An aspartate stood at the middle of a helical stretch of the target, the protein with UniProt accession Q9V1V9, surrounded by a mix of charged and hydrophobic side chains. The binder was an antibody Fv. Every structure and change in binding described here was predicted by computation, and none was measured.

Target sequence: MSFVVIITGIPGVGKSTITRLALQRTKAKFKLINFGDLMFEEAVKAGLVNHRDEMRKLPLEIQRDLQMKVAKKISEMARQQPILLDTHATIKTPHGYLLGLPYEVIKTLNPNFIVIIEATPSEILGRRLRDLKRDRDVETEEQIQRHQDLNRAAAIAYAMHSNALIKIIENHEDKGLEEAVNELVEILDLAVKEYA

Starting design: VH: QVQLVQSGAEVKKPGASVKVSCETSGYTFTSYGISWVRQAPGHGLEWMGWISAYNGNTNYAQKLQGRVTMTTDTSTSTAYMELRSLRSDDTAVYYCARDKFYYYGMDVWGQGTLVTVSS VL: DIQMTQSPSSVSASVGDRVTITCRASQGISSWLAWFQHKPGKAPKLLIYAASSLQSGVPSRFSGSGSGTDFTLTISSLQPEDFATYYCQQADSFPYTFGQGTRLEIK

Computed backbone of the complex, before any changes:
């Protein structure tokens, strides 16, 4: 049996912190995988690229083939160990939002949960503005809310092609971090029964 | 329809070179690689190497390193394999195959080119 | 290089028989294994990719299984056109390598 949890959230929601803390606290031995990192590893191994910035220059058919290879590899790993999969449900571009995972990739991954980390637009904006190590274009609160809405819509579309449950976890600045971590841990702990 | 059409049979003397062509049609040439595979009489299939039609990157079987060169011409959607310093044990049927990368394998093959190396 | 060992080297069978051919990799290759059918005077034909995925246009009597190092090609009910040599090939990493082949002959 396998247990795969997809975790997603737009930049500034605190996904990395929640993920790190939940992995320290869960009873299950999850493997954390970044989908894009594994894509790059496979592309280097195949001789298709030498540097990560070449990945987006690959022809669409090659990118699709790599996505399928990575999805199959993750599915095989999931037979031995529960997987927490960090990926983007949507990617903002200058011309619109790109959905990150094709139908066949989602079907292959067959996730049990798609976890969406969210926060209010003002919390996200405040967090982005305080990030001293980050130079990025500033989205308005309205643009942030649109991005979260599209991210949620993408997650719903992915769930329609799997048996995954969607779980939205709110990460509010006051007391929300500890509650968000506990909510994720409850989900991750379900994996103990699948691998006992 | 996806097609790979190879150049005709060749007879060569030891020490010579041969260059086999593989003209492709029916698909986007630069989105795939081309593998070359040979079979000597009485022997199994032997992978010779691969070339990306996208960027020209190659990977050759170690046994053939230094004797083989694989190239492409995107304007004609054609792949080439040149084998130099031919020996009698290079007598084989040489195939090109469209390589859909690791996951999908070599799905469409050329008809084969017999290369005979004899004194 | 990843060595691919097929067995048996030949098999004699009748139409309607179930035939099983095995392939072992010298190290783990996940599911990145292909099976080919090769008849004299013809190009090899891809049957199975990614260990178990049936290539378009290949009859459903062909199936593949396995992962890691041990793989199997099965023909559930042998037909006259299935007499050929069968090769496995790892596609996990360069250099690609083939098994030695299994000749399937009519009994």

Binder residues carry the prefix HC (heavy chain) or LC (light chain), and unprefixed residues belong to the target. Numbering is sequential along each chain. Each variant was built from and compared with the reference, the best design so far. The first reference was the starting design, which could not be placed reliably on the target.

Variant 1, HC W to I at position 50 and Y to I at position 54, ranked as poorly as the reference. Trading these CDR-H2 aromatics for aliphatic side chains left the placement uncertain, with no contacts to interpret.

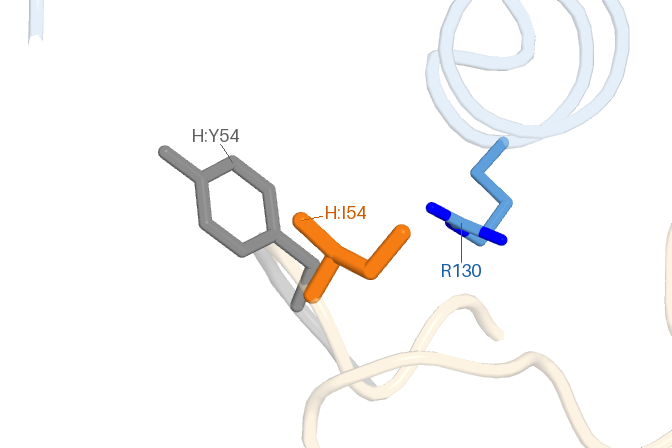
HC Y to I at position 54 near target R130, with the old binder laid onto the new pose (old side chain gray, new orange, target blue). In every panel, a dashed line is a polar contact in that particular model; the text goes by what most predictions agree on, which may be fewer bonds.

Variant 2, HC K to R at position 100 and LC Y to W at position 96, ranked better and became the reference. A defined complex emerged, in which HC R100 in CDR-H3 formed a salt bridge with E61, while LC W96 in CDR-L3 made no persistent contact. Arginine pairs well with carboxylates, but neither substitution was tested alone.

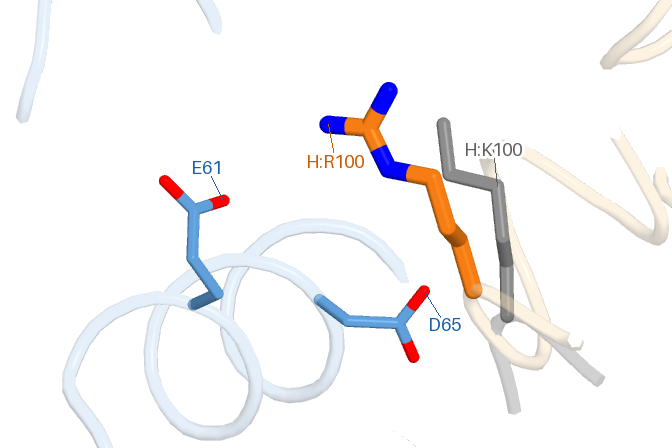
HC K to R at position 100, with target E61 and D65.

Variant 3 combined HC D to E at position 99, HC R to P at position 100 and LC W to Y at position 96. It ranked worse and was dropped. The placement became uncertain again. Proline removed the charge that had paired with E61 and may have distorted CDR-H3, though the other substitutions could have contributed.

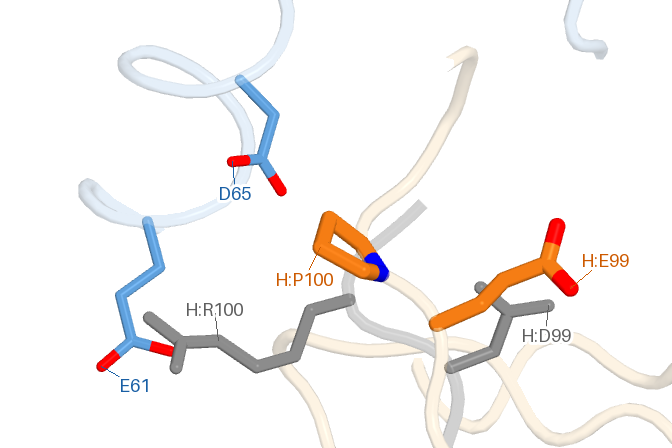
HC R to P at position 100 and D to E at position 99, with target E61 and D65.

With HC Y to W at position 104 and LC W to Y at position 96, variant 4 also ranked worse and was discarded. HC Y104 had only grazed D65, and now no dependable complex formed. This variant and the previous one both lacked LC W96, hinting at an indirect role for it in this background.

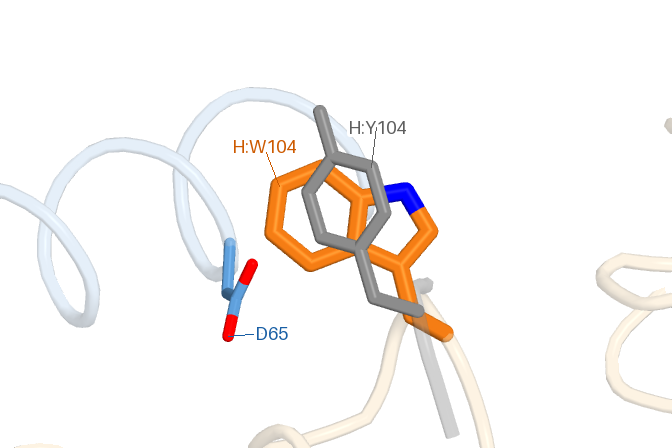
HC Y to W at position 104, with target D65.

Variant 5 carried HC G to L at position 33, HC F to L at position 101 and LC S to D at position 31. It ranked far better and took over as the reference. In CDR-H1, HC L33 rested against I62, where glycine had offered no side chain. HC F101 had lain against A46, L48 and D65, whereas the leucine met D65 and L66. In CDR-L1, LC D31 turned a glancing contact with K72 into a salt bridge.

Elsewhere, the HC Y104 backbone gained a hydrogen bond to D65, and HC N57 and HC N59 bonded to the backbones of L48 and A46, although some packing on L58 and D65 was lost. The leucines may have let the loops seat more closely, but the gain belonged to the substitutions as a set.

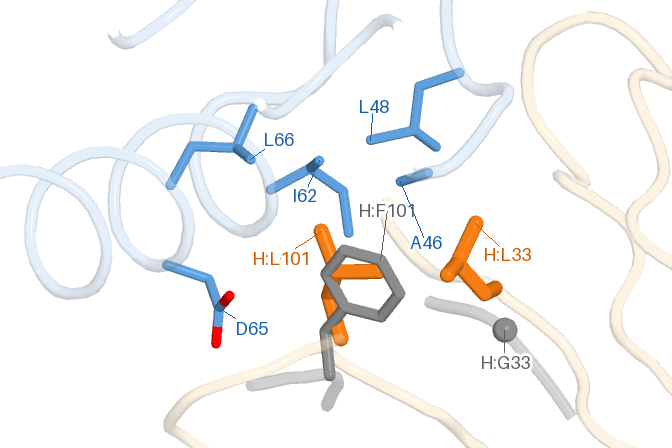
HC F to L at position 101 and G to L at position 33, with target A46, L48, I62, D65 and L66.

Variant 6, HC Y to F at position 102 with LC D to S at position 31 and LC W to Y at position 96, ranked slightly worse and was not kept. HC F102 preserved the backbone bond to D65 and the packing against L66 and K69, and also reached A46. LC S31 exchanged the K72 salt bridge for a hydrogen bond to E76. No single cause stood out, and this time the complex survived without LC W96.

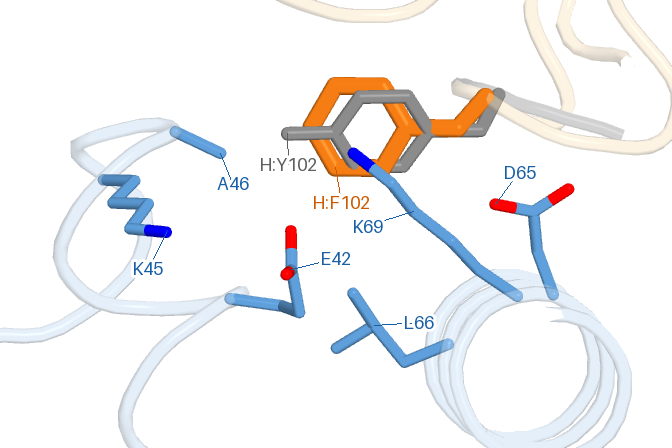
HC Y to F at position 102, with target A46, D65, L66 and K69.

Variant 7 brought HC S to T at position 52, HC N to S at position 55 and LC D to S at position 31. Ranking slightly better, it became the reference. HC T52 brushed L48, HC S55 gave up a hydrogen bond to the L48 backbone, and the K72 salt bridge disappeared. New packing of HC S31 on E61, HC Y54 on L58 and HC L101 on L48 may have offset the losses.

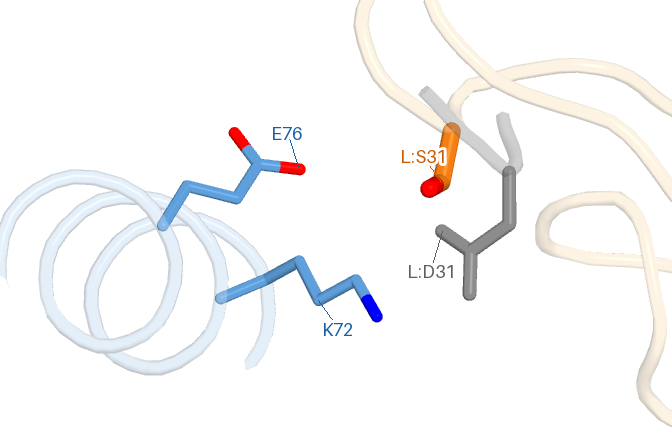
LC D to S at position 31, with target K72 and E76.

In variant 8, LC A to D at position 50 left the ranking about level, and the reference stood. The CDR-L2 aspartate formed a salt bridge with K72 where alanine had made no lasting contact. However, HC R100 parted from E61 and HC L33 from I62, possibly cancelling the benefit.

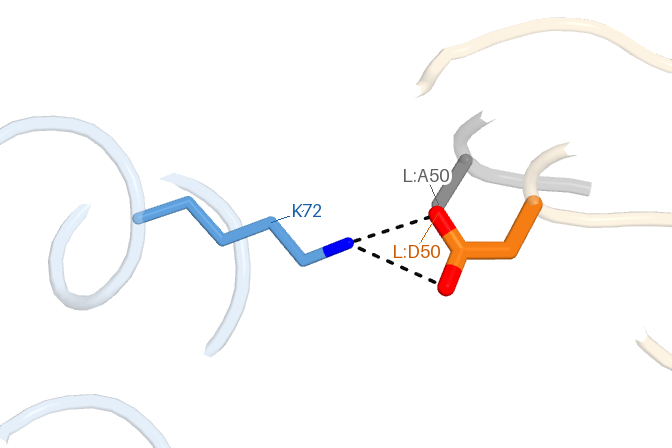
LC A to D at position 50, with target K72.

Variant 9, HC T to V at position 52, HC Y to F at position 54 and LC A to S at position 91, ranked about the same and was set aside. HC V52 and LC S91 remained marginal to the interface. HC F54 only skimmed K57 and P59, where tyrosine had leaned on L58 and P59.

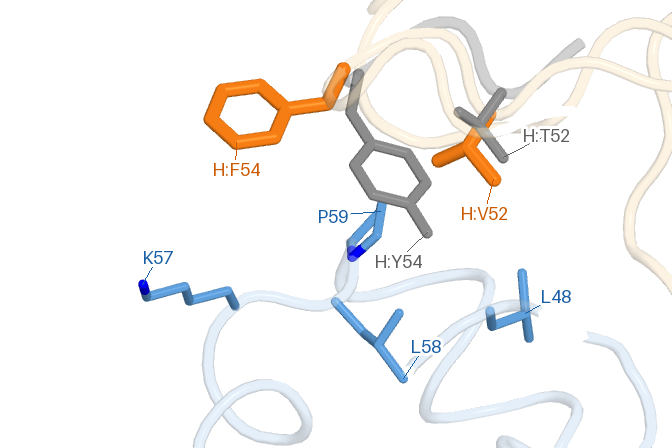
HC Y to F at position 54 and T to V at position 52, with target L48, K57, L58 and P59.

The ranking hardly moved for variant 10, HC S to N at position 55, so serine stayed. Neither side chain held a stable contact, and the asparagine did not recover its earlier bond to L48.

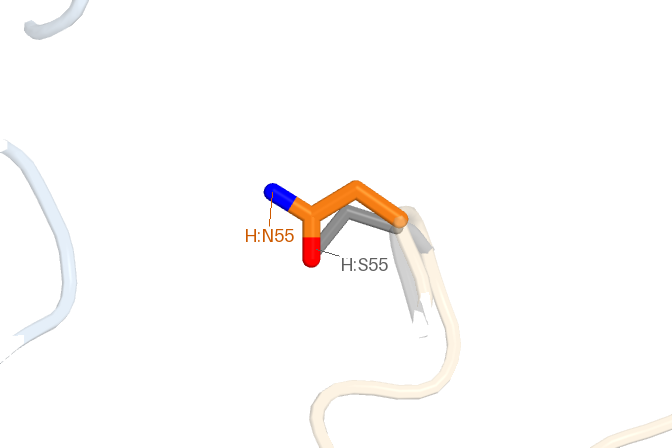
HC S to N at position 55, with no target residue close enough to draw.

Variant 11, HC Y to H at position 103 and LC S to Y at position 30, ranked on a par with the reference and was not adopted. Histidine kept the packing on M68 and the bond to D65, which ran through the binder's backbone. LC Y30 lay against E76 instead of hydrogen bonding to it.

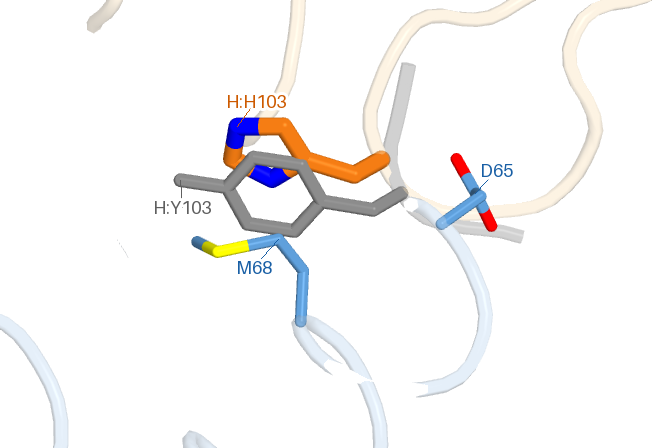
HC Y to H at position 103, with target D65 and M68.

Variant 12 joined HC Y to F at position 54, HC N to R at position 57 and LC A to D at position 50. It ranked better and replaced the reference. Where asparagine had scarcely reached L48, HC R57 stretched along L48 and V49, bonded to the L48 backbone and formed a salt bridge with E54. HC F54 added I62 to its contacts with L58 and P59, and LC D50 paired with K72. The bridge from HC R100 to E61 was lost. Since HC F54 and LC D50 had each appeared in neutral variants, the arginine seemed the likeliest contributor, though it was never isolated.

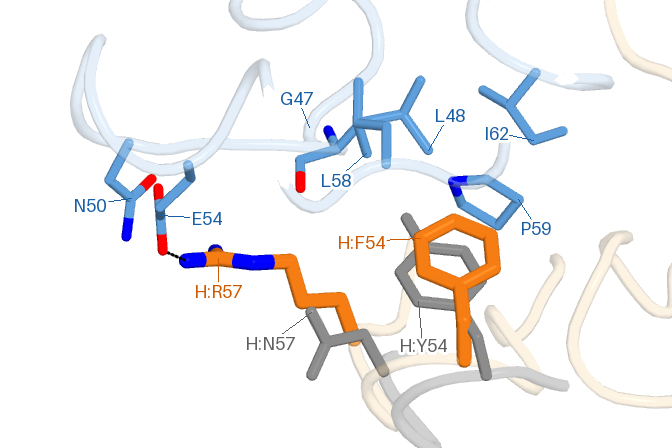
HC Y to F at position 54 and N to R at position 57, with target L48, E54, L58, P59 and I62.

Variant 13, HC Y to R at position 32, ranked about even, and tyrosine was retained. The arginine still lay against E61 and added a salt bridge with D65, but the HC Y102 backbone lost its bond to D65. One partner for the aspartate seemed merely to displace another.

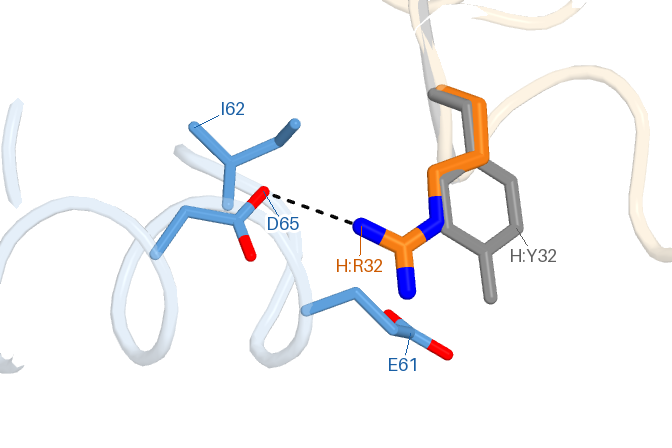
HC Y to R at position 32, with target E61, I62 and D65.

Variant 14, HC R to N at position 57, HC D to E at position 99 and LC D to A at position 50, ranked far worse and was dropped. HC N57 kept the L48 backbone bond but lost the packing and the E54 salt bridge, while LC A50 released K72. HC E99 made no stable contact, yet CDR-H3 rearranged its bonds to D65. The result fitted a joint role for HC R57 and LC D50, although HC E99 had also featured in variant 3 and may have done harm itself.

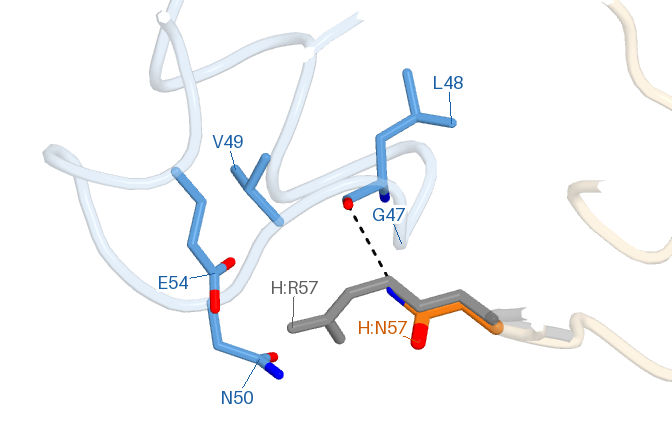
HC R to N at position 57, with target L48, V49 and E54.

With HC F to M at position 54, variant 15 ranked slightly worse and was not kept. Methionine held P59 but lost L58 and I62, suggesting that a broad ring covered this hydrophobic patch better than a flexible chain.

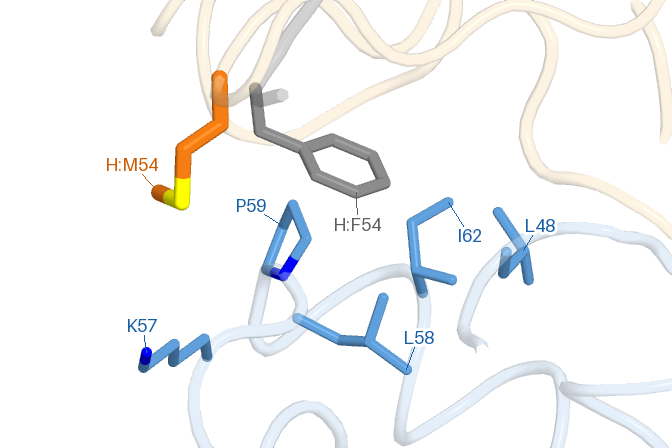
HC F to M at position 54, with target L58, P59 and I62.

The best design overall was variant 12, which ranked far better than the start and had a confidently predicted interface.

Final design: VH: QVQLVQSGAEVKKPGASVKVSCETSGYTFTSYLISWVRQAPGHGLEWMGWITAFSGRTNYAQKLQGRVTMTTDTSTSTAYMELRSLRSDDTAVYYCARDRLYYYGMDVWGQGTLVTVSS VL: DIQMTQSPSSVSASVGDRVTITCRASQGISSWLAWFQHKPGKAPKLLIYDASSLQSGVPSRFSGSGSGTDFTLTISSLQPEDFATYYCQQADSFPWTFGQGTRLEIK

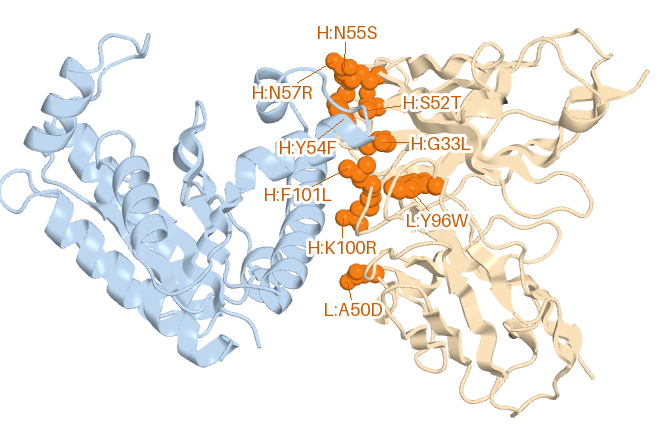
The final complex, with the target pale blue, the binder pale orange and side chains that differ from the start as orange spheres.

The predictions favored a binder that met D65 with backbone hydrogen bonds from HC positions 102 to 104 and covered the nonpolar surface around it. Leucines suited HC 33, against I62, and HC 101, against L48 and L66. Aromatic rings served at HC 54 over L58, P59 and I62, at HC 50 over A46 to L48, and at LC 32 over M68, K69 and K72. At the edges, the favored design supplied complementary charges: a long arginine at HC 57 for E54, and aspartates at LC 50 and LC 92 for K72 and K69.

An added salt bridge alone did not improve predicted binding when other contacts gave way. The predictions leaned slightly against methionine at HC 54. They also disfavored combinations containing proline at HC 100, glutamate at HC 99, tryptophan at HC 104 or tyrosine at LC 96, most strongly the one that also removed both HC R57 and LC D50.